A phenylalanine on a helix of the target, a HIT domain-containing protein, marks this binding site, with charged residues nearby and the edge of a β-sheet alongside. An 80-residue minibinder lays a helix against this aromatic ring and pairs its first strand with the sheet. The structures and all effects on binding described here come from computation, with nothing measured at the bench.

Target sequence: MENCIFCKIIKGEIPCEKVYEDKNFLAFLDIEPVSEGHILVIPKTHVVWMQEADEEMILGIFKLVKKLMRSAKTGIGCDYVNVSVAGADVPHFHIHLIPRYFNDGLPKWPGKKYQEGQSGEIAKKIISTL

Starting binder: GLVFYINEFAIYVVEEETGAGITIGNEFAEANKGMTEDQFAELAKIIYKLQKKNPVAPAEKLQELKQQLLAFLKEVKEKQ

Modelled complex:
């Protein structure tokens, strides 16, 4: 898409530090990393959400993710790699690979807390559509 | 929609709309030691299929997902 930052990176219109590329996928370093070696893995076909991808893309991208988890752990020397598939801050399906160390002081998982009473109100919304 | 987080030790899956979630720790950690890239991709596809069918997954669907993942992980471990 013409307004997608990741599509522009794929086309070479915006520079990036590539770590992997094939005909279907691109992996490159996040410009604002959580930790050194933070990778973004994206399909070259523009889909916004994981569920919009077909099965071939899902199988292909997660095979690559597994390979890159091993490569990042070995190359960076981290203790483990966090994989995150979350909502789109950029509307182009992407997977985060974040090198982690047991004592790095970072949260294991991002999380939110409900405000007082909020979980009950959310539950009512769900119940009302059953 | 579902979001998920995976490392070498655990899978954590949460429904963003409700905050409901599941975690699989030891069973995943054990199976993951010998998990192939193809098997890892198949595991992700299980989550993807539930997400595709359930735009907002209720807690009972998350429990079904947990059982499907556990069954898959047992199969992966048996092939090792």
């Amino acid at each position: 898409m013409e307004n997608c930052i990741f599509c522009k990176i794929i086309k070479g219109e915006i520079p990036c530090e590539k770590v992997y590329e094939d005909k279907n996928f691109l992996a490159f370093l996040d410009i604002e990393p959580v930790s050194e070696g933070h990778i973004l893995v994206i399909p070259k076909t523009h889909v916004v959400w994981m569920q919009e991808a077909d099965e071939e893309m899902i199988l292909g991208i997660f095979k690559l993710v597994k390979k890159l988890m091993r490569s990042a752990k070995t190359g960076i020397g981290c203790d483990y790699v966090n994989v995150s598939v979350a909502g789109a801050d950029v509307p182009h399906f992407h997977i985060h690979l974040i090198p982690r160390y047991f004592n790095d002081g970072l949260p294991k998982w991002p999380g939110k807390k409900y405000q007082e009473g909020q979980s009950g109100e959310i539950a009512k919304k769900i119940i009302s559509t059953l | 929609g579902l979001v998920f987080y995976i490392n070498e030790f655990a899978i954590y899956v949460v429904e963003e709309e409700t905050g409901a979630g599941i975690t699989i720790g030891n069973e995943f950690a054990e199976a993951n030691k010998g998990m192939t890239e193809d098997q890892f991709a198949e595991l992700a596809k299980i989550i993807y299929k539930l997400q595709k069918k359930n735009p907002v997954a209720p807690a009972e669907k998350l429990q079904e997902l947990k059982q499907q993942l556990l069954a898959f992980l047992k199969e992966v471990k048996e092939k090792q």

Each step mutates the template, meaning the best design up to that point, and is compared with it. All mutations are in the binder.

Step 1 is Y48F, in the second helix, where the tyrosine rests on target M50, Q51, A53, E55 and I58 and hydrogen-bonds to the backbone of A53. The variant comes out ahead in the prediction and becomes the template. F48 keeps the packing without the hydrogen bond, and binder E42 now touches target L59. The ring seems to matter more than the hydroxyl, although the contacts do not clearly explain the gain.

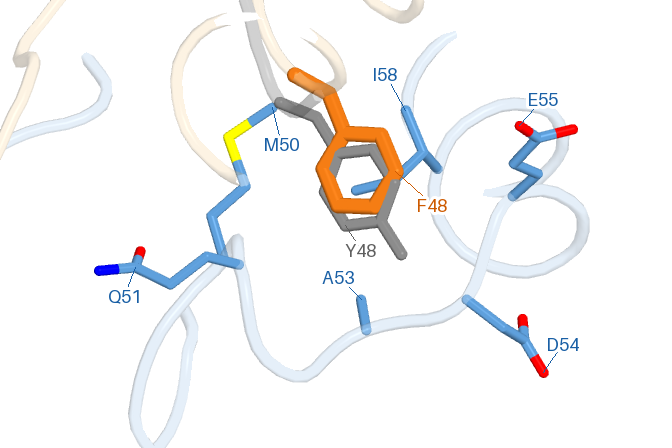
Y48F beside target M50, Q51, A53, E55 and I58, with the old side chain gray, the new one orange and target residues blue. Dashes in these pictures mark polar contacts in a single prediction; the discussion ignores those that don't recur across predictions.

Step 2, E37Q, alters a glutamate of the same helix that lies against target K63, K66 and K67 and forms a salt bridge with R70. Predicted affinity is about the same, and the template stays. Q37 retains the lysine contacts but loses the salt bridge, which may contribute little because water competes for surface charges.

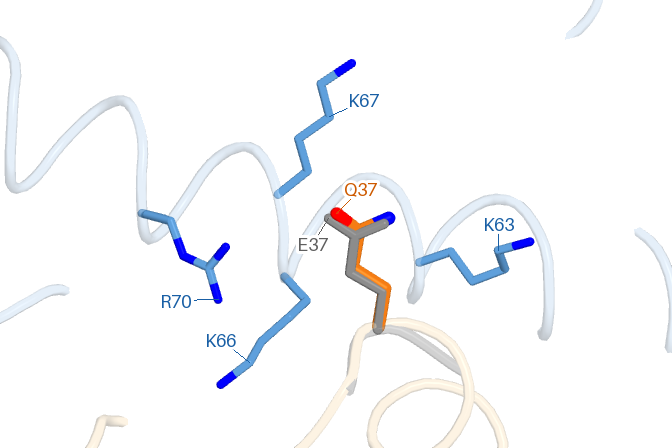
E37Q with target K63, K66, K67 and R70.

In step 3, E17D shortens a loop residue that has no stable contact with the target. The prediction hardly moves, so the mutation is not kept. D17 likewise lies off the interface, which probably accounts for the result, and the contact of binder E42 with target L59 lapses at no evident cost.

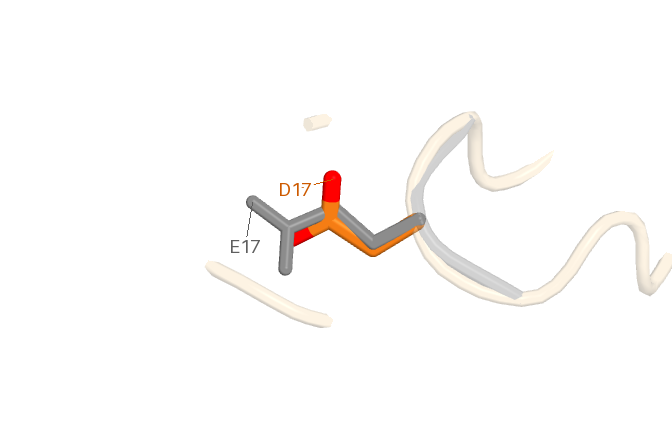
E17D, with the old binder overlaid on the new pose and no target residue close enough to draw.

Step 4 introduces Y5W in the first strand, where the tyrosine touches target S84, W109 and P110. The modelled interface is neither better nor worse, leaving the template unchanged. W5 meets the same residues and adds a hydrogen bond to S84, but the larger ring and extra bond apparently bring no net benefit.

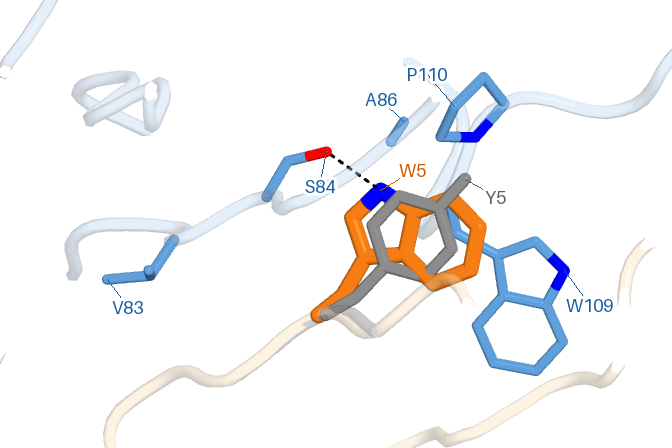
Y5W with target S84, W109 and P110.

Step 5 combines I6M+E8Y. Binder I6 pairs backbone to backbone with target V83, while E8, in the following loop, touches target Y80 and hydrogen-bonds to the backbone of V81. The variant is predicted to bind far worse and is dropped. It cannot be placed reliably on the target, so its contacts are unknown. Losing a β-branched residue could loosen the strand, or the tyrosine could crowd the loop; the two effects cannot be separated.

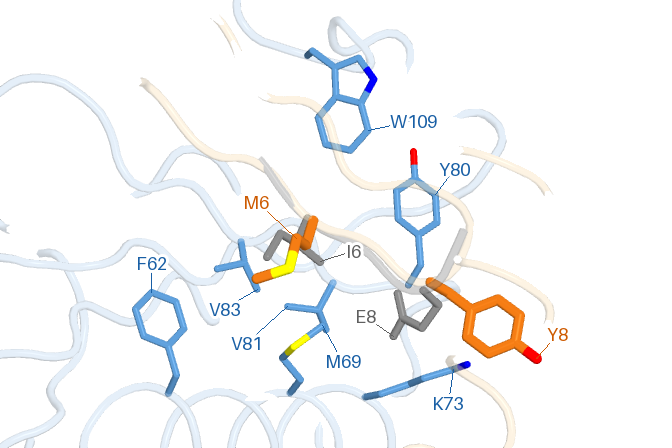
I6M+E8Y overlaid on the template's pose, with target F62, M69, K73, Y80, V81 and V83.

Step 6, Q67E, places a charge in the third helix, at a position without lasting target contact. Expected affinity is essentially unchanged, and the template is retained. E67 finds no steady partner either, consistent with a position outside the interface. Binder E42 again loses touch with target L59.

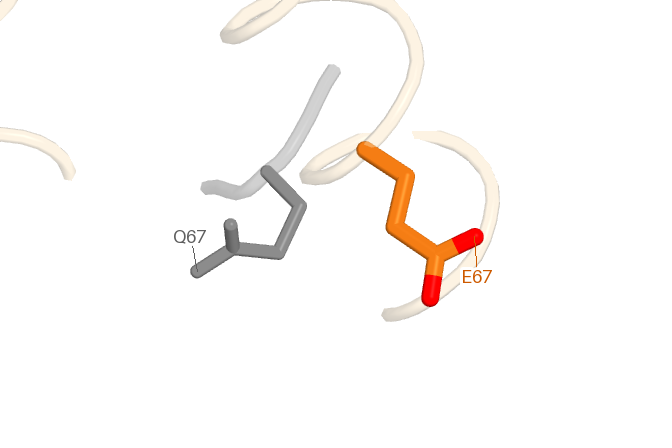
Q67E, with no target residue near enough to be shown.

In step 7, N7Y replaces a first-strand asparagine that lies against target Y80 and W109 and hydrogen-bonds to N82. This is expected to reduce affinity sharply, and N7 stays. No dependable binding mode emerges. A compact amide plausibly fits between the target's aromatic residues, where a tyrosine would be too bulky to preserve the hydrogen bond.

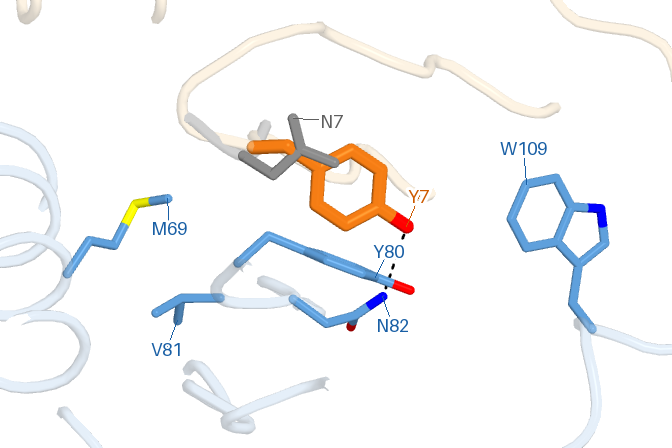
N7Y with target Y80, V81, N82 and W109.

Step 8 makes F9D in the adjoining loop, whose phenylalanine sits against target Y80 and F102. The variant falls far behind in the prediction and is set aside. Its position on the target is uncertain. Aspartate probably cannot cover this aromatic patch, and burying its charge there would be costly.

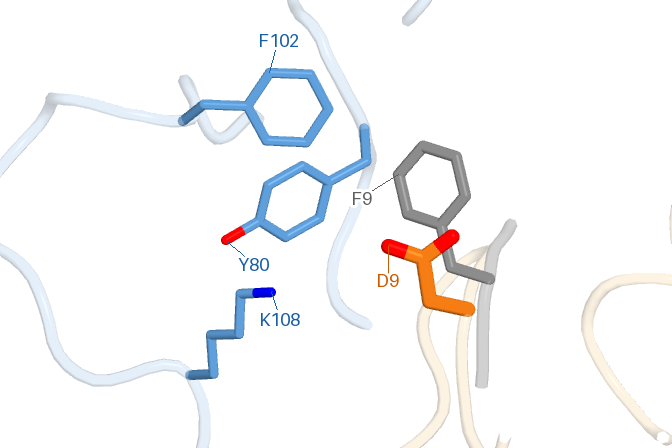
F9D with target Y80, F102 and K108.

Step 9 is E8P, at the loop glutamate that contacts target Y80 and the backbone of V81. The modelled interface deteriorates greatly, so E8 is kept. P8 still touches Y80, but the hydrogen bond to V81 is gone. Binder N7 also loses its bond to target N82 and its contact with W109, and binder F40 parts from target M69. These wider losses suggest that proline's constrained backbone distorts the loop and shifts nearby residues.

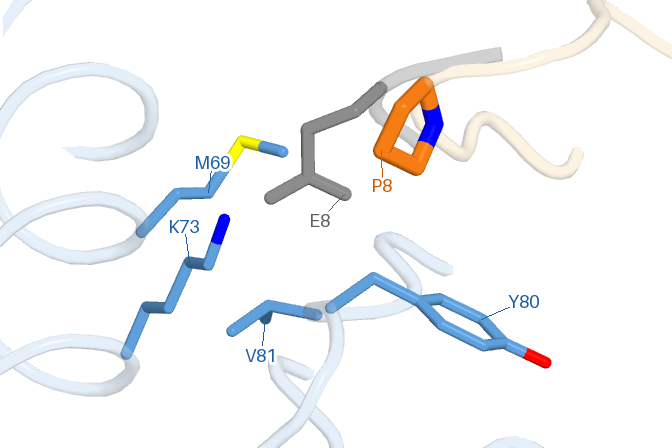
E8P with target M69, K73, Y80 and V81.

In step 10, A41F enlarges a second-helix alanine that faces target L59, F62 and K63. Predicted binding is much weaker, and the template stands. The variant has no well-defined placement. The two helices likely approach so closely here that a methyl group fits and a phenyl ring does not.

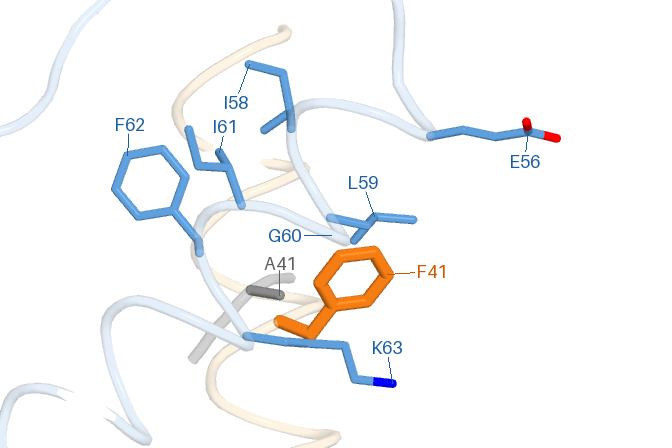
A41F overlaid on the template's pose, with target I58, L59, F62 and K63.

Step 11, F40Y, adds a hydroxyl to the neighboring phenylalanine, which nestles against target F62, V65, K66 and M69. A large drop in affinity is predicted, and the mutation is discarded. The modelled complex is too uncertain to yield contacts. The hydroxyl may point into a snug, mostly nonpolar space that offers it no hydrogen-bond partner.

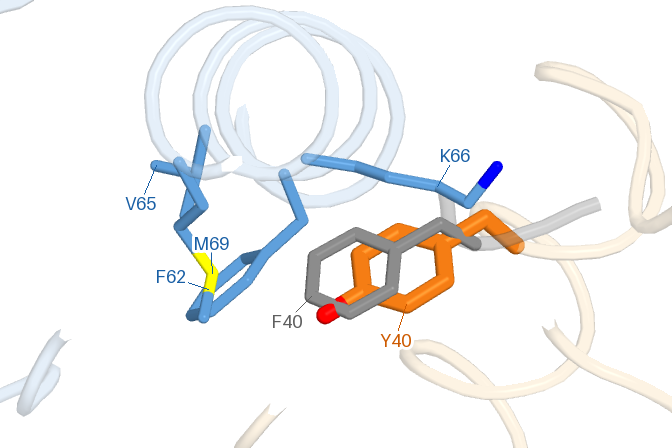
F40Y with target F62, V65, K66 and M69.

Step 12, F40E, exchanges the same ring, with its contacts to target F62, V65, K66 and M69, for an acidic side chain. This variant is also predicted to bind far worse, and F40 remains. Again no reliable complex is obtained. Any attraction to target K66 seems unable to make up for the lost ring, and both substitutions point to a need for a wholly nonpolar side chain.

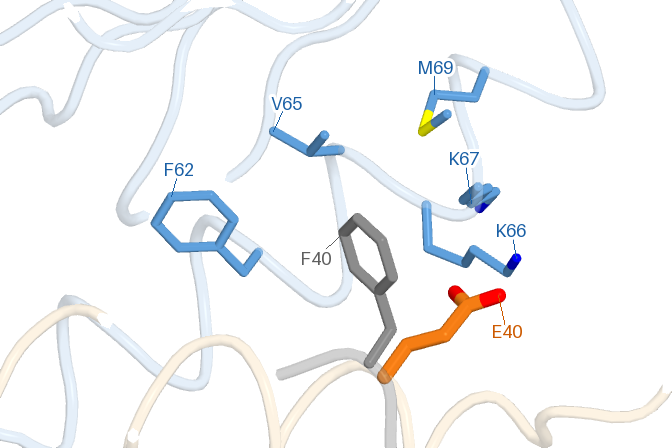
F40E overlaid on the template's pose, with target F62, V65, K66, K67 and M69.

Step 13 joins E8V+A44I. Binder E8 contacts target Y80 and the V81 backbone, and A44, in the second helix, touches target F62. The pair comes out far behind in the prediction and is not carried forward. New contacts cannot be assigned with confidence. Valine removes a polar side chain from the loop and isoleucine may crowd F62, but neither is tested alone.

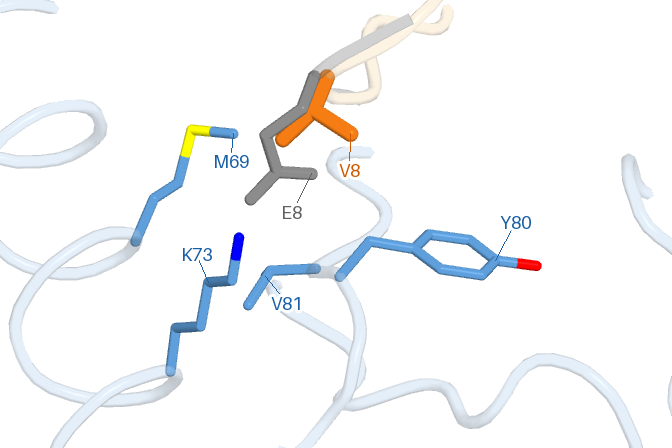
E8V overlaid on the template's pose, with target M69, K73, Y80 and V81.

Step 14, Y5E, returns to the strand tyrosine that lies on target S84, W109 and P110. The mutation is expected to enhance affinity and joins Y48F in the template. E5 still touches S84 and W109, gives up P110 and forms a hydrogen bond to target N82, while binder N7 loses contact with W109. Since tryptophan makes no predicted difference here, a polar group that reaches N82 may be worth more than aromatic surface.

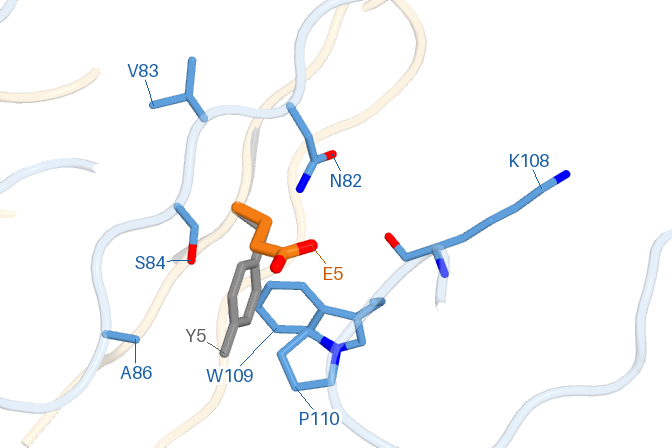
Y5E with target N82, S84, W109 and P110.

In step 15, F48Y restores the hydroxyl to a ring that now contacts target M50, Q51, A53, D54, E55 and I58. The prediction puts the two designs roughly level, so F48 stays. Y48 regains the hydrogen bond to the A53 backbone and leaves D54, while binder K52 loses its own bond to that backbone. One bond may simply replace the other. Taken with step 1, this suggests that phenylalanine's advantage depends on context.

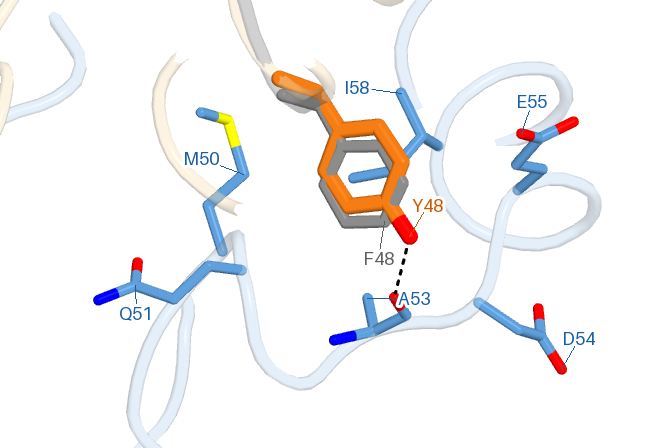
F48Y with target M50, Q51, A53, D54, E55 and I58.

Step 16 is N32D+A44V. Binder N32, in the first helix, hydrogen-bonds to target K66, and A44 touches target F62. The modelled interface improves, and both mutations enter the template. D32 forms a salt bridge with K66, and V44 remains on F62. Elsewhere, binder V14 reaches target P110, the backbone of binder M35 hydrogen-bonds to target R70, and binder K45 pairs with target E55. Binder E37 loses its salt bridge to R70, and F40 its contacts with target V65 and M69. Better charge pairing, fuller packing on F62 or both could explain the gain, which cannot be assigned to either mutation.

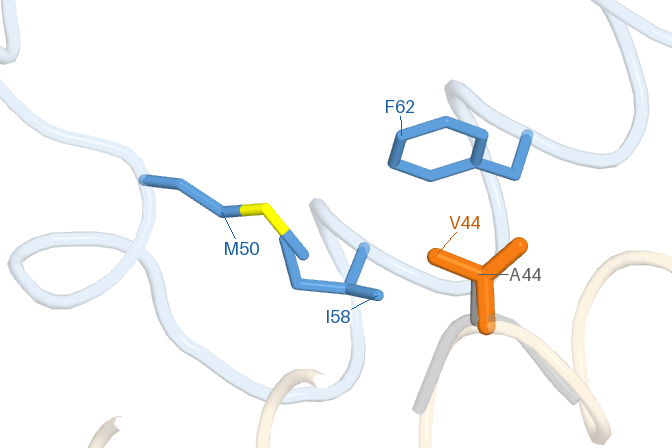
A44V with target M50, I58 and F62.

The best design overall carries Y5E+N32D+A44V+Y48F. It is predicted to bind far better than the starting binder, and its interface is modelled with confidence.

Final binder: GLVFEINEFAIYVVEEETGAGITIGNEFAEADKGMTEDQFAELVKIIFKLQKKNPVAPAEKLQELKQQLLAFLKEVKEKQ

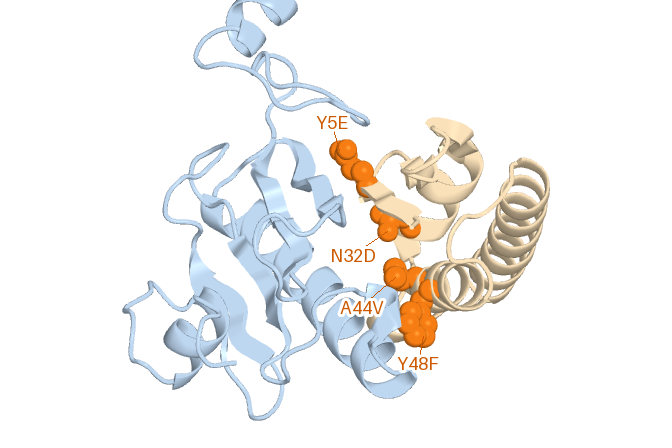
The final complex, with the target pale blue, the binder pale orange and side chains that differ from the start as orange spheres.

The predictions favor a binder that extends the target's sheet while covering the helix around target F62. On the sheet side, the backbones of binder F4 and I6 pair with target V85 and V83, a glutamate at position 5 and an asparagine at 7 hydrogen-bond to target N82, and an aromatic ring at 9 covers target Y80 and F102. Position 8 is best left as glutamate, which in the final model touches target Y80 and forms a salt bridge with K73.

On the helix side, they favor phenylalanine at binder position 40, alanine at 41 and a small nonpolar residue at 44, all against target F62, with an aromatic ring at 48 over target M50 and I58. Valine at 44 is supported only together with aspartate at 32. Complementary charges line the rim, where binder D32, D38 and K45 meet target K66, K63 and E55, whereas the charge at binder position 37 appears dispensable. The changes to avoid, by these predictions, are large rings at 7 or 41, proline at 8, an acid at 9, a hydroxyl or acid at 40, and the combinations I6M+E8Y and E8V+A44I.